The target is an FAD/NAD(P)-binding domain-containing protein from Hepatospora eriocheir, or possibly one domain of it, with the sequence: MIVLVGNSPATTICAIYLKTANKKVFVIRDDSELGYKTTVLPGYKGTQSEYNNECFRQAINIVGEENYLECKSTEIVVGEKNIIVNNRKIDFNLLVVDSHETYQINDKNIISVVNFMKDHEGLTDEVYNEAIILASMGCKIAYMIKEMKIE

The starting design is a 75-residue minibinder: SKEFSLEKKEEIRELMIEFLKEEGVSAKQFEKRPASEIEDEHMKRLFKSFANVALESDSKKSKEVIERIEKLINQ

Here is the predicted structure of the unmutated complex.
């Protein structure tokens, strides 16, 4: 089980790529603000919020509604191998999270989009906020997970 | 809506930390968060979530800790 927690194109694109690679995924949309400074994509007429909502709608269609929920970050408790959310304790082999700082976590089984951007792309800012960059990070993280051979 | 005193919130927070440790969930999030910053309604929602987790738990201690939290919330 791979659990993804976030509110950004990185979360949705990563989930889509993992699901199409036949991984077991569970998606939790939190209320984190990663990407709220994003610019509008060229050719897209909506707001950044409308774009993000469309990405989640597409991700839900692909992963299935039974593998999706929404929860405020303050009501989510993240452990090293499990997560408590919406009256449930969900076990995971890997967690992908928009920012490790939201949940005060740092573990080998936890991938932070913010840390990934710093470590693999040389970004020095806390948040790089272009929607297309966040989507590309989601894709790159999914590819990295495929190489790890995690189910 | 200040239903809980700060002292009660702190006591509930410490019990929630104990519950999380017993369930094998990281308590680091709660250990860094002062009880004064936790809204009463948020604390009640967390209690409900933890109580439902305890129903499915194999840990007798987890169930006992939840009962102690319930008593404090319903005082």

The site centres on the strands and loops between target Thr74 and Lys89. There the target offers a small hydrophobic patch, Val77 and Ile84, among polar and charged residues that include Glu75, Asn82, Asn87 and Lys89. The binder meets it with helix 1, the following loop, helix 2 and one face of helix 3.

All structures and binding outcomes here are computed, not measured. Each candidate carries mutations in the binder and is compared with the parent sequence, the best design up to that point.

Against the starting design, the Lys48Glu + Asn52Gly candidate wins on predicted affinity. Both positions lie in helix 3, near target Asn87. Binder Asn52 rests against that residue, whereas glycine hardly reaches it, and position 48 only grazes it with either charge. Elsewhere, binder Val25 gains contact with target Asn82, and binder Leu46 loses target Glu75. Removing a side chain may let the helix settle more comfortably, but neither mutation is tested alone. Both enter the parent sequence.

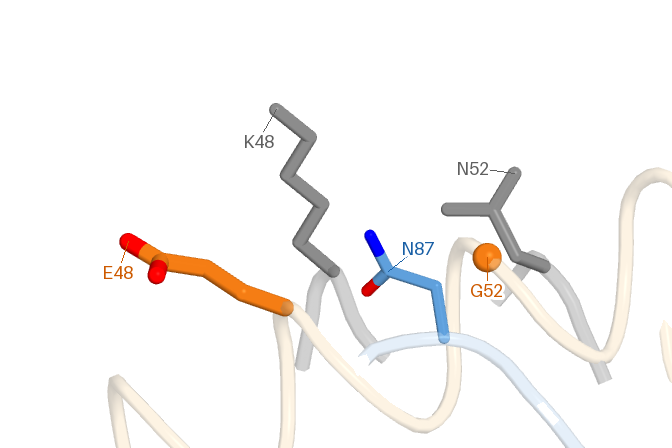
Lys48Glu + Asn52Gly beside target Asn87, with old side chains in gray, new ones in orange and target residues in blue. Here and below, any dashes link polar atoms that lie close in one sampled model; only those that persist from model to model count as bonds in the text.

In the presence of Gln29Ser, modelled binding appears enhanced. In the parent sequence, this helix 2 glutamine lies against target Gln104 and Ile105. Serine keeps the Gln104 contact and hydrogen-bonds to the backbone of target Tyr103, while binder Phe30 meets target Val77 and binder Leu46 returns to target Glu75. A short polar side chain probably suits the space, supplying a hydrogen bond while letting nearby hydrophobic residues close in. Ser29 is carried forward.

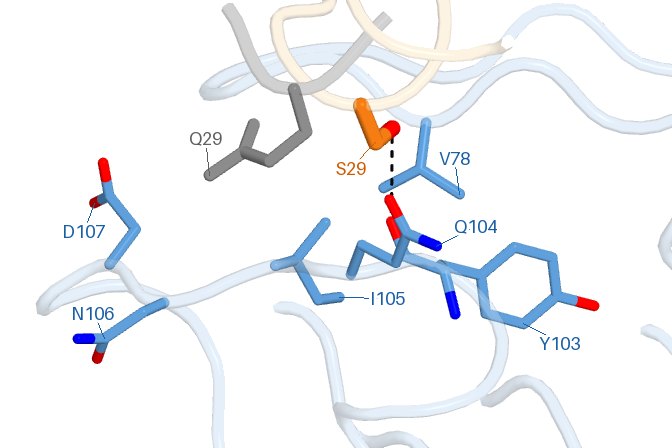
Gln29Ser with target Val78 and the stretch from Tyr103 to Asp107.

The predicted effect of Ser29Asp + Arg33Lys on binding, judged against the parent sequence, is a large reduction. The candidate cannot be placed reliably on the target, so its contacts are unknown. Beforehand, binder Ser29 bonds to the target Tyr103 backbone, and the binder's loop residue Arg33 just brushes target Thr74. Aspartate would bring a charge that is costly to bury and lacks serine's hydrogen-bond donor, though the lysine may share the blame. Neither mutation is kept.

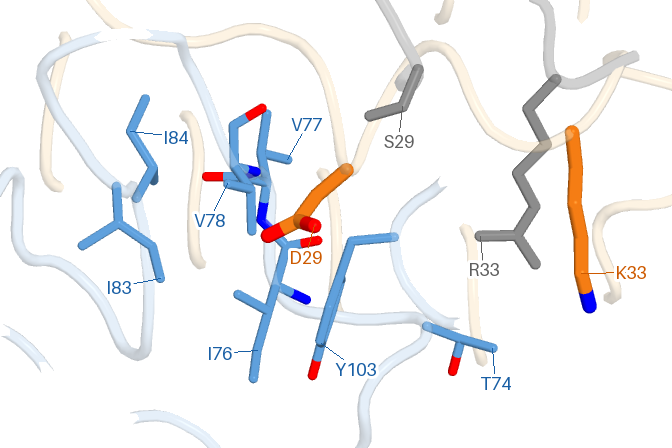
Ser29Asp + Arg33Lys overlaid on the parent's pose, with target residues including Thr74, Val77 and Tyr103.

With Arg45His + Ser49Tyr, binding drops sharply, per the model, and no dependable bound arrangement emerges. In the parent's helix 3, Arg45 forms a salt bridge with target Glu75, and Ser49 hydrogen-bonds to the backbone of target Asn87. Histidine is shorter than arginine and mostly neutral, while tyrosine needs far more room than serine. Either could upset this face of the helix, and the parent sequence stands.

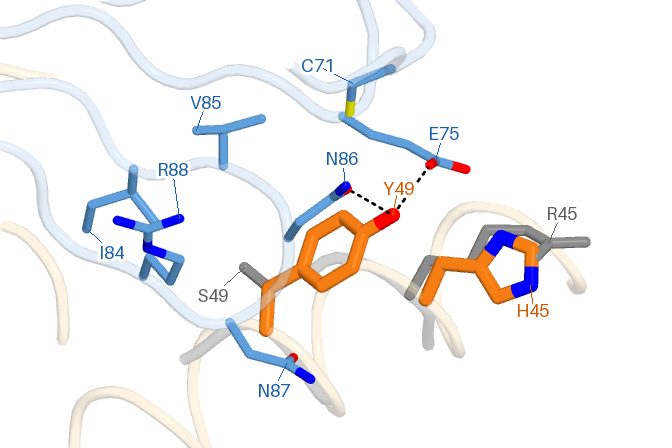
Arg45His + Ser49Tyr near target Glu75 and Ile84 through Arg88.

After Arg45Glu + Glu48Arg, the binder is expected to hold the target more loosely than the parent sequence does. Position 45 still touches target Glu75, but the salt bridge gives way to two neighbouring negative charges. Binder Arg48, like the glutamate it replaces, only skims target Asn87. Repulsion at position 45 is the likely cost, with the relocated arginine poorly placed to offset it. The swap is dropped.

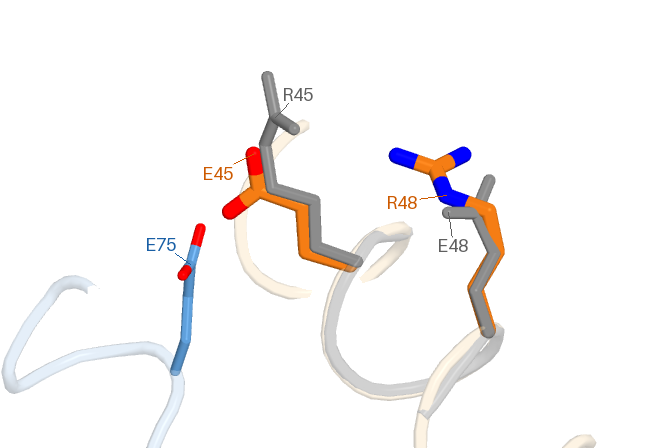
Arg45Glu + Glu48Arg with target Glu75.

Against the parent sequence, the Glu23Arg candidate loses heavily on predicted affinity. Binder Glu23, in helix 1, holds target Lys89 through a salt bridge and a backbone hydrogen bond. With arginine there, the model finds no convincing complex. This single mutation shows that the position matters, presumably because a positive side chain repels the lysine that glutamate attracts. Glu23 stays.

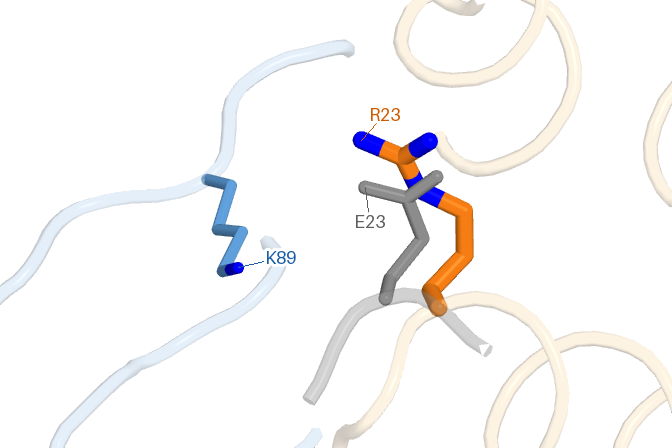
Glu23Arg with target Lys89.

In the presence of Ser1Gly + Ser49Ile, computed binding appears diminished. The binder's first residue has no lasting contact in either form. At position 49, isoleucine gives up the hydrogen bonds to target Asn87 and leans on target Glu75 instead. Packing shifts elsewhere too, with binder Phe30, Leu46 and Val53 losing target Val77, Glu75 and Lys89, respectively. A branched, nonpolar group seems a poor substitute for a small hydroxyl beside the target backbone. The pair is discarded.

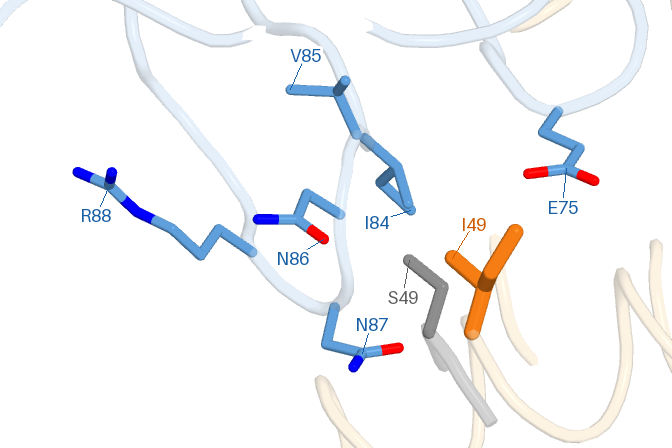
Ser49Ile among target Glu75 and Ile84 through Arg88.

The effect of Leu46Ile + Asp58Lys on predicted binding is a reduction. Position 46 in helix 3 contacts target Glu75 with either side chain, and loop position 58 has no steady partner before or after. The backbone hydrogen bond from binder Gly24 to target Asn82 disappears, but the contacts at the mutated positions do not explain the result. The parent sequence is unchanged.

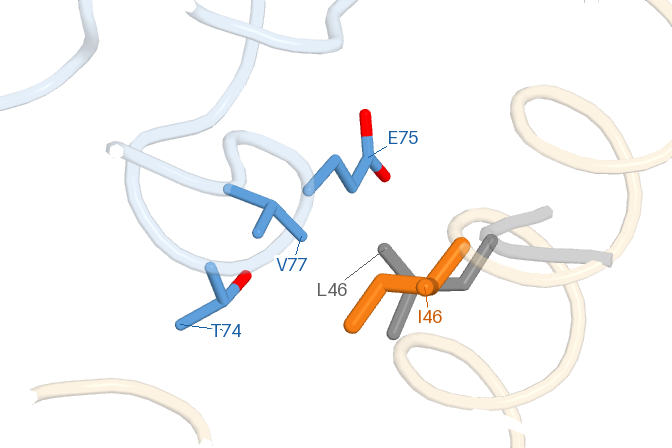
Leu46Ile with target Thr74, Glu75 and Val77.

With Val25Ala, binding drops in the model. From the loop after helix 1, binder Val25 nestles against target Asn82 and Ile84, and alanine retains only Ile84. Binder Ser26 also loses its backbone pairing with target Glu80, and binder Phe30 leaves target Val77. Valine's bulk apparently both covers the hydrophobic patch and helps position the loop, so it is retained.

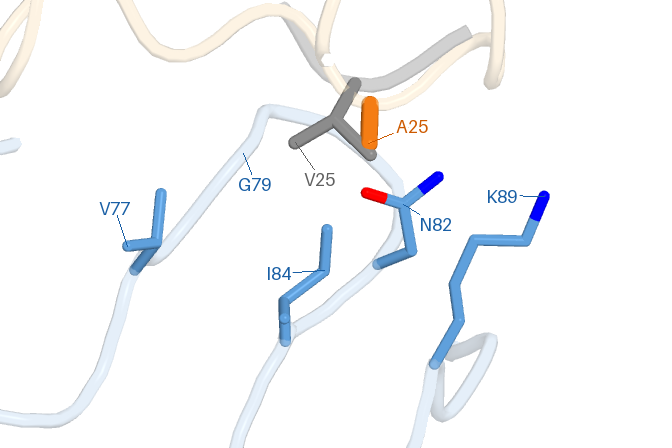
Val25Ala with target Val77, Gly79, Asn82, Ile84 and Lys89.

After Gly24Leu + Arg33Gln, the binder's predicted grip is far looser than that of the parent sequence, and its placement is uncertain. In the parent, the backbone of loop residue Gly24 hydrogen-bonds to target Asn82, while binder Arg33 has only a glancing contact with target Thr74. Glycine can adopt backbone angles that are unfavorable for leucine, so a distorted loop is plausible, although the two mutations cannot be separated. Both are set aside.

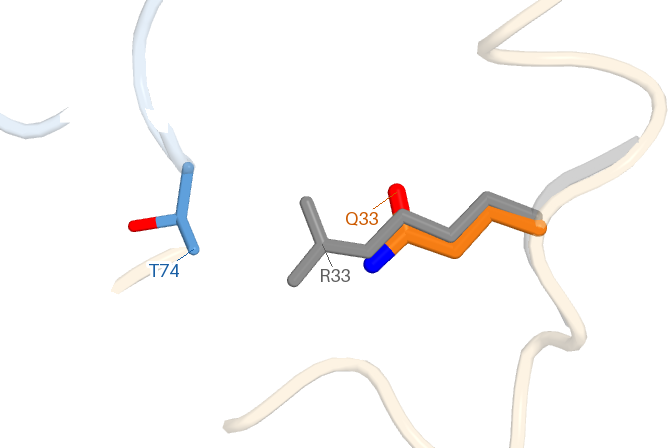
Arg33Gln overlaid on the parent's pose, beside target Thr74.

Against the parent sequence, Arg33Trp + Val53Ile loses by a wide margin on computed affinity, with no trustworthy complex to inspect. Binder Val53, in helix 3, ordinarily sits against target Arg88 and Lys89. Isoleucine may overfill that spot, or tryptophan may be too bulky near target Thr74. Position 33 has changed only alongside other mutations, so its own importance is unresolved. Arg33 and Val53 remain.

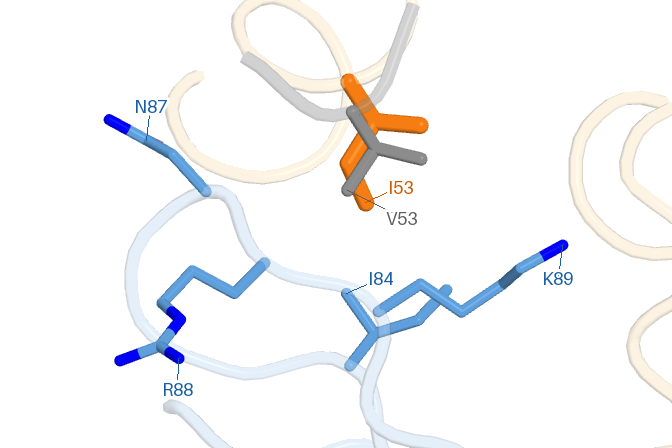
Val53Ile with target Ile84, Asn87, Arg88 and Lys89.

In the presence of Arg45Lys, predicted binding appears essentially unaffected. Lysine preserves both the packing and the salt bridge with target Glu75, though it comes near the like charge of target Lys72. Either long, positive side chain seems to serve here. With no clear gain, the parent sequence keeps arginine.

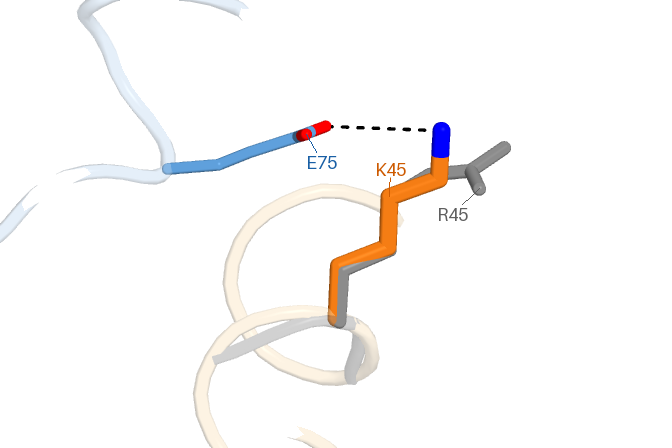
Arg45Lys with target Glu75.

The modelled effect of Gly24Ala + Gly52Ala on binding is a reduction. Binder Ala24 keeps the backbone hydrogen bond to target Asn82, and binder Ala52 restores packing against target Asn87. Several contacts form elsewhere, but binder Ser26 loses its backbone pairing with target Glu80, binder Ser29 leaves target Gln104, and binder Arg45 loses its salt bridge. Even methyl groups may be enough to shift the fit, though which one matters is unknown. Both glycines stay.

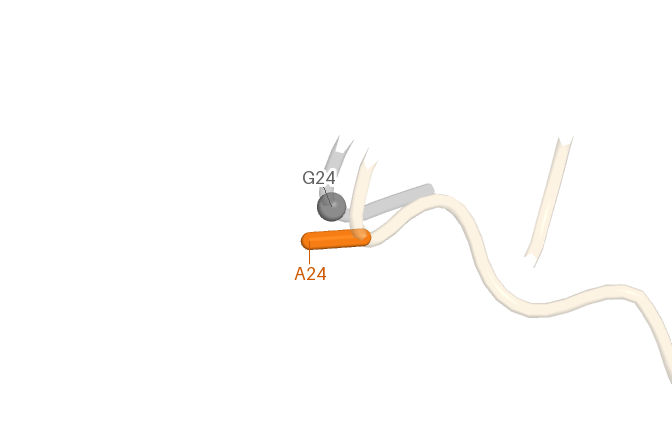
Gly24Ala, with no target residue near enough to be drawn.

With His42Ala + Glu48Asn, binding holds about steady, per the model. Binder His42, in helix 3, touches target Thr74 and Glu75, while alanine reaches only Glu75. Position 48 remains marginal. Binder Arg33 gains a hydrogen bond to the target Ile76 backbone, while binder Glu23 and Gly24 lose their backbone bonds to the target and binder Lys28 loses a salt bridge to target Glu80. Neither replaced side chain looks essential, but the candidate is not adopted.

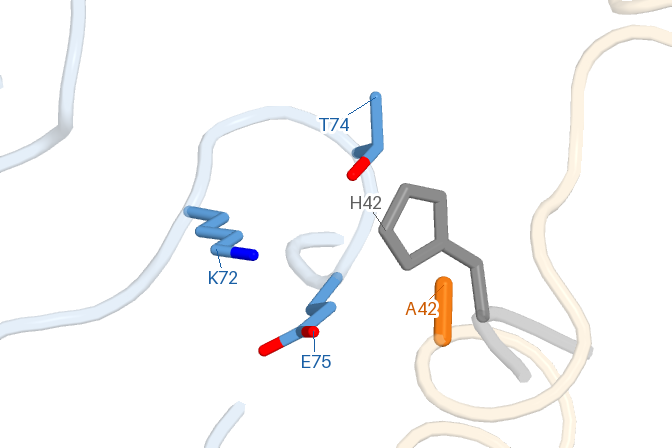
His42Ala with target Lys72, Thr74 and Glu75.

After Phe50Ile, the binder is predicted to hold the target much more loosely than the parent sequence does. From helix 3, Phe50 spans target Val77 and Ile84, whereas isoleucine loses the first and scarcely reaches the second. The salt bridge from binder Glu23 to target Lys89 and the bond from binder Gly24 to target Asn82 also vanish. The ring likely anchors the interface in a way that a smaller, branched side chain cannot. Phe50 is kept.

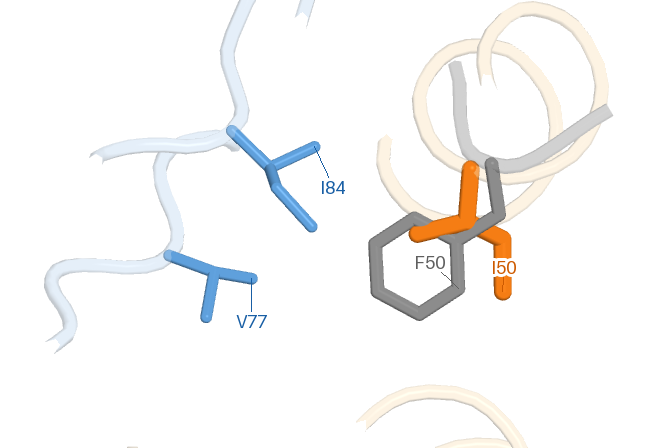
Phe50Ile with target Val77 and Ile84.

Against the parent sequence, the Glu11Gln + His42Gln candidate wins on predicted affinity. Binder Gln42 gives up histidine's contact with target Glu75, but stays against target Thr74 and adds a hydrogen bond to it. Position 11, in helix 1, has no persistent target contact with either residue. The flexible amide's new bond is the more obvious explanation, although removing a negative charge at position 11 could contribute. Both mutations join the parent sequence.

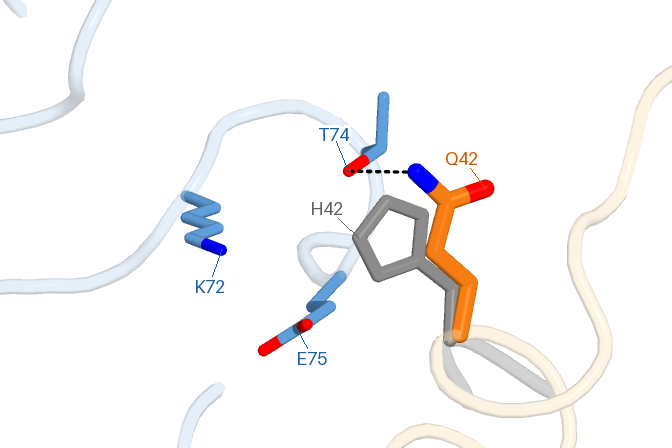
His42Gln with target Lys72, Thr74 and Glu75.

In the presence of Ser26Asn + Ala35Asp, modelled binding appears diminished. Both are loop positions. Binder Asn26 retains serine's packing and backbone pairing with target Glu80 and even adds a hydrogen bond to it, while position 35 makes no stable contact either way. The contacts do not account for the loss, and an extra hydrogen bond is evidently no guarantee of improvement. Neither mutation is carried forward.

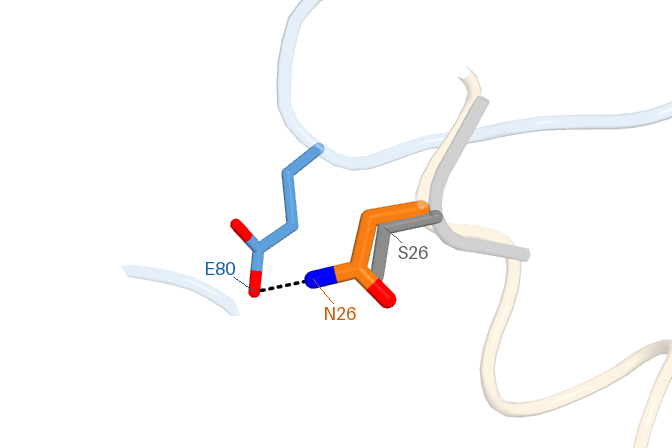
Ser26Asn with target Glu80.

The computed effect of Arg45Met + Phe50Leu on binding is a large reduction. In this parent sequence, binder Arg45 lies against target Glu75 without a salt bridge, and methionine does likewise. Binder Leu50 keeps target Ile84 but loses Val77. The resemblance to Phe50Ile points to the missing ring, though the lost positive charge may add to the cost. The candidate is rejected.

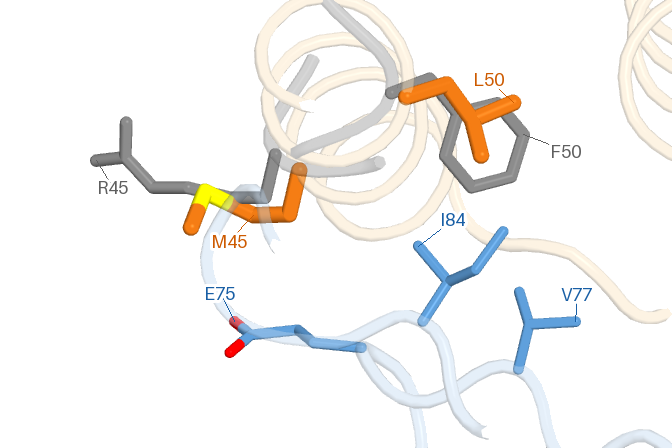
Arg45Met + Phe50Leu with target Glu75, Val77 and Ile84.

The best design overall carries Glu11Gln + Gln29Ser + His42Gln + Lys48Glu + Asn52Gly. It is predicted to bind far better than the starting design, and its interface is modelled with confidence.

Its sequence is: SKEFSLEKKEQIRELMIEFLKEEGVSAKSFEKRPASEIEDEQMKRLFESFAGVALESDSKKSKEVIERIEKLINQ

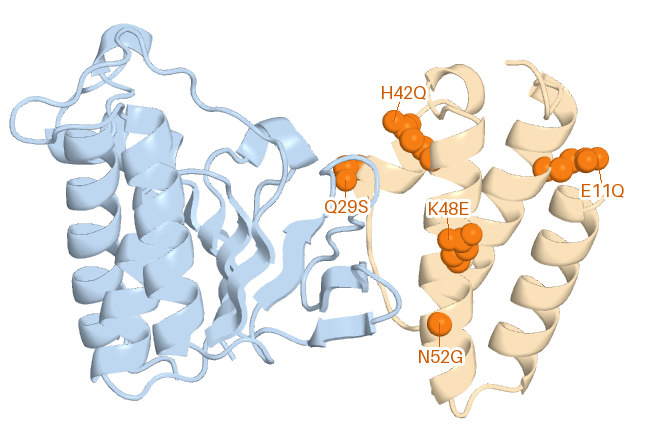
The whole final complex, with the target in pale blue, the binder in pale orange and side chains that differ from the start as orange spheres.

The predictions favor a binder that covers target Val77 and Ile84 with an aromatic ring at position 50, supported by its own Leu20, Val25 and Phe30. Around that core, they favor glutamate at 23 for target Lys89, a small hydroxyl at 29 for the target Tyr103 backbone, and another at 49 for the backbone of target Asn86 and Asn87. Arginine and lysine both suit position 45 beside target Glu75, although the salt bridge is absent from the final model. On the weaker evidence of paired mutations, they also favor glutamine at 42 for target Thr74, glycine at 24 and 52, serine at 26 beside target Glu80, and valine at 53 against target Arg88 and Lys89. Binder position 48 appears more permissive.

The predictions argue most directly against shrinking binder Phe50 or Val25 and against reversing the charge at 23. They also caution against acidic residues at 29 or 45 and added bulk at 24, 49, 52 or 53, where the binder seems to need a close approach to the target.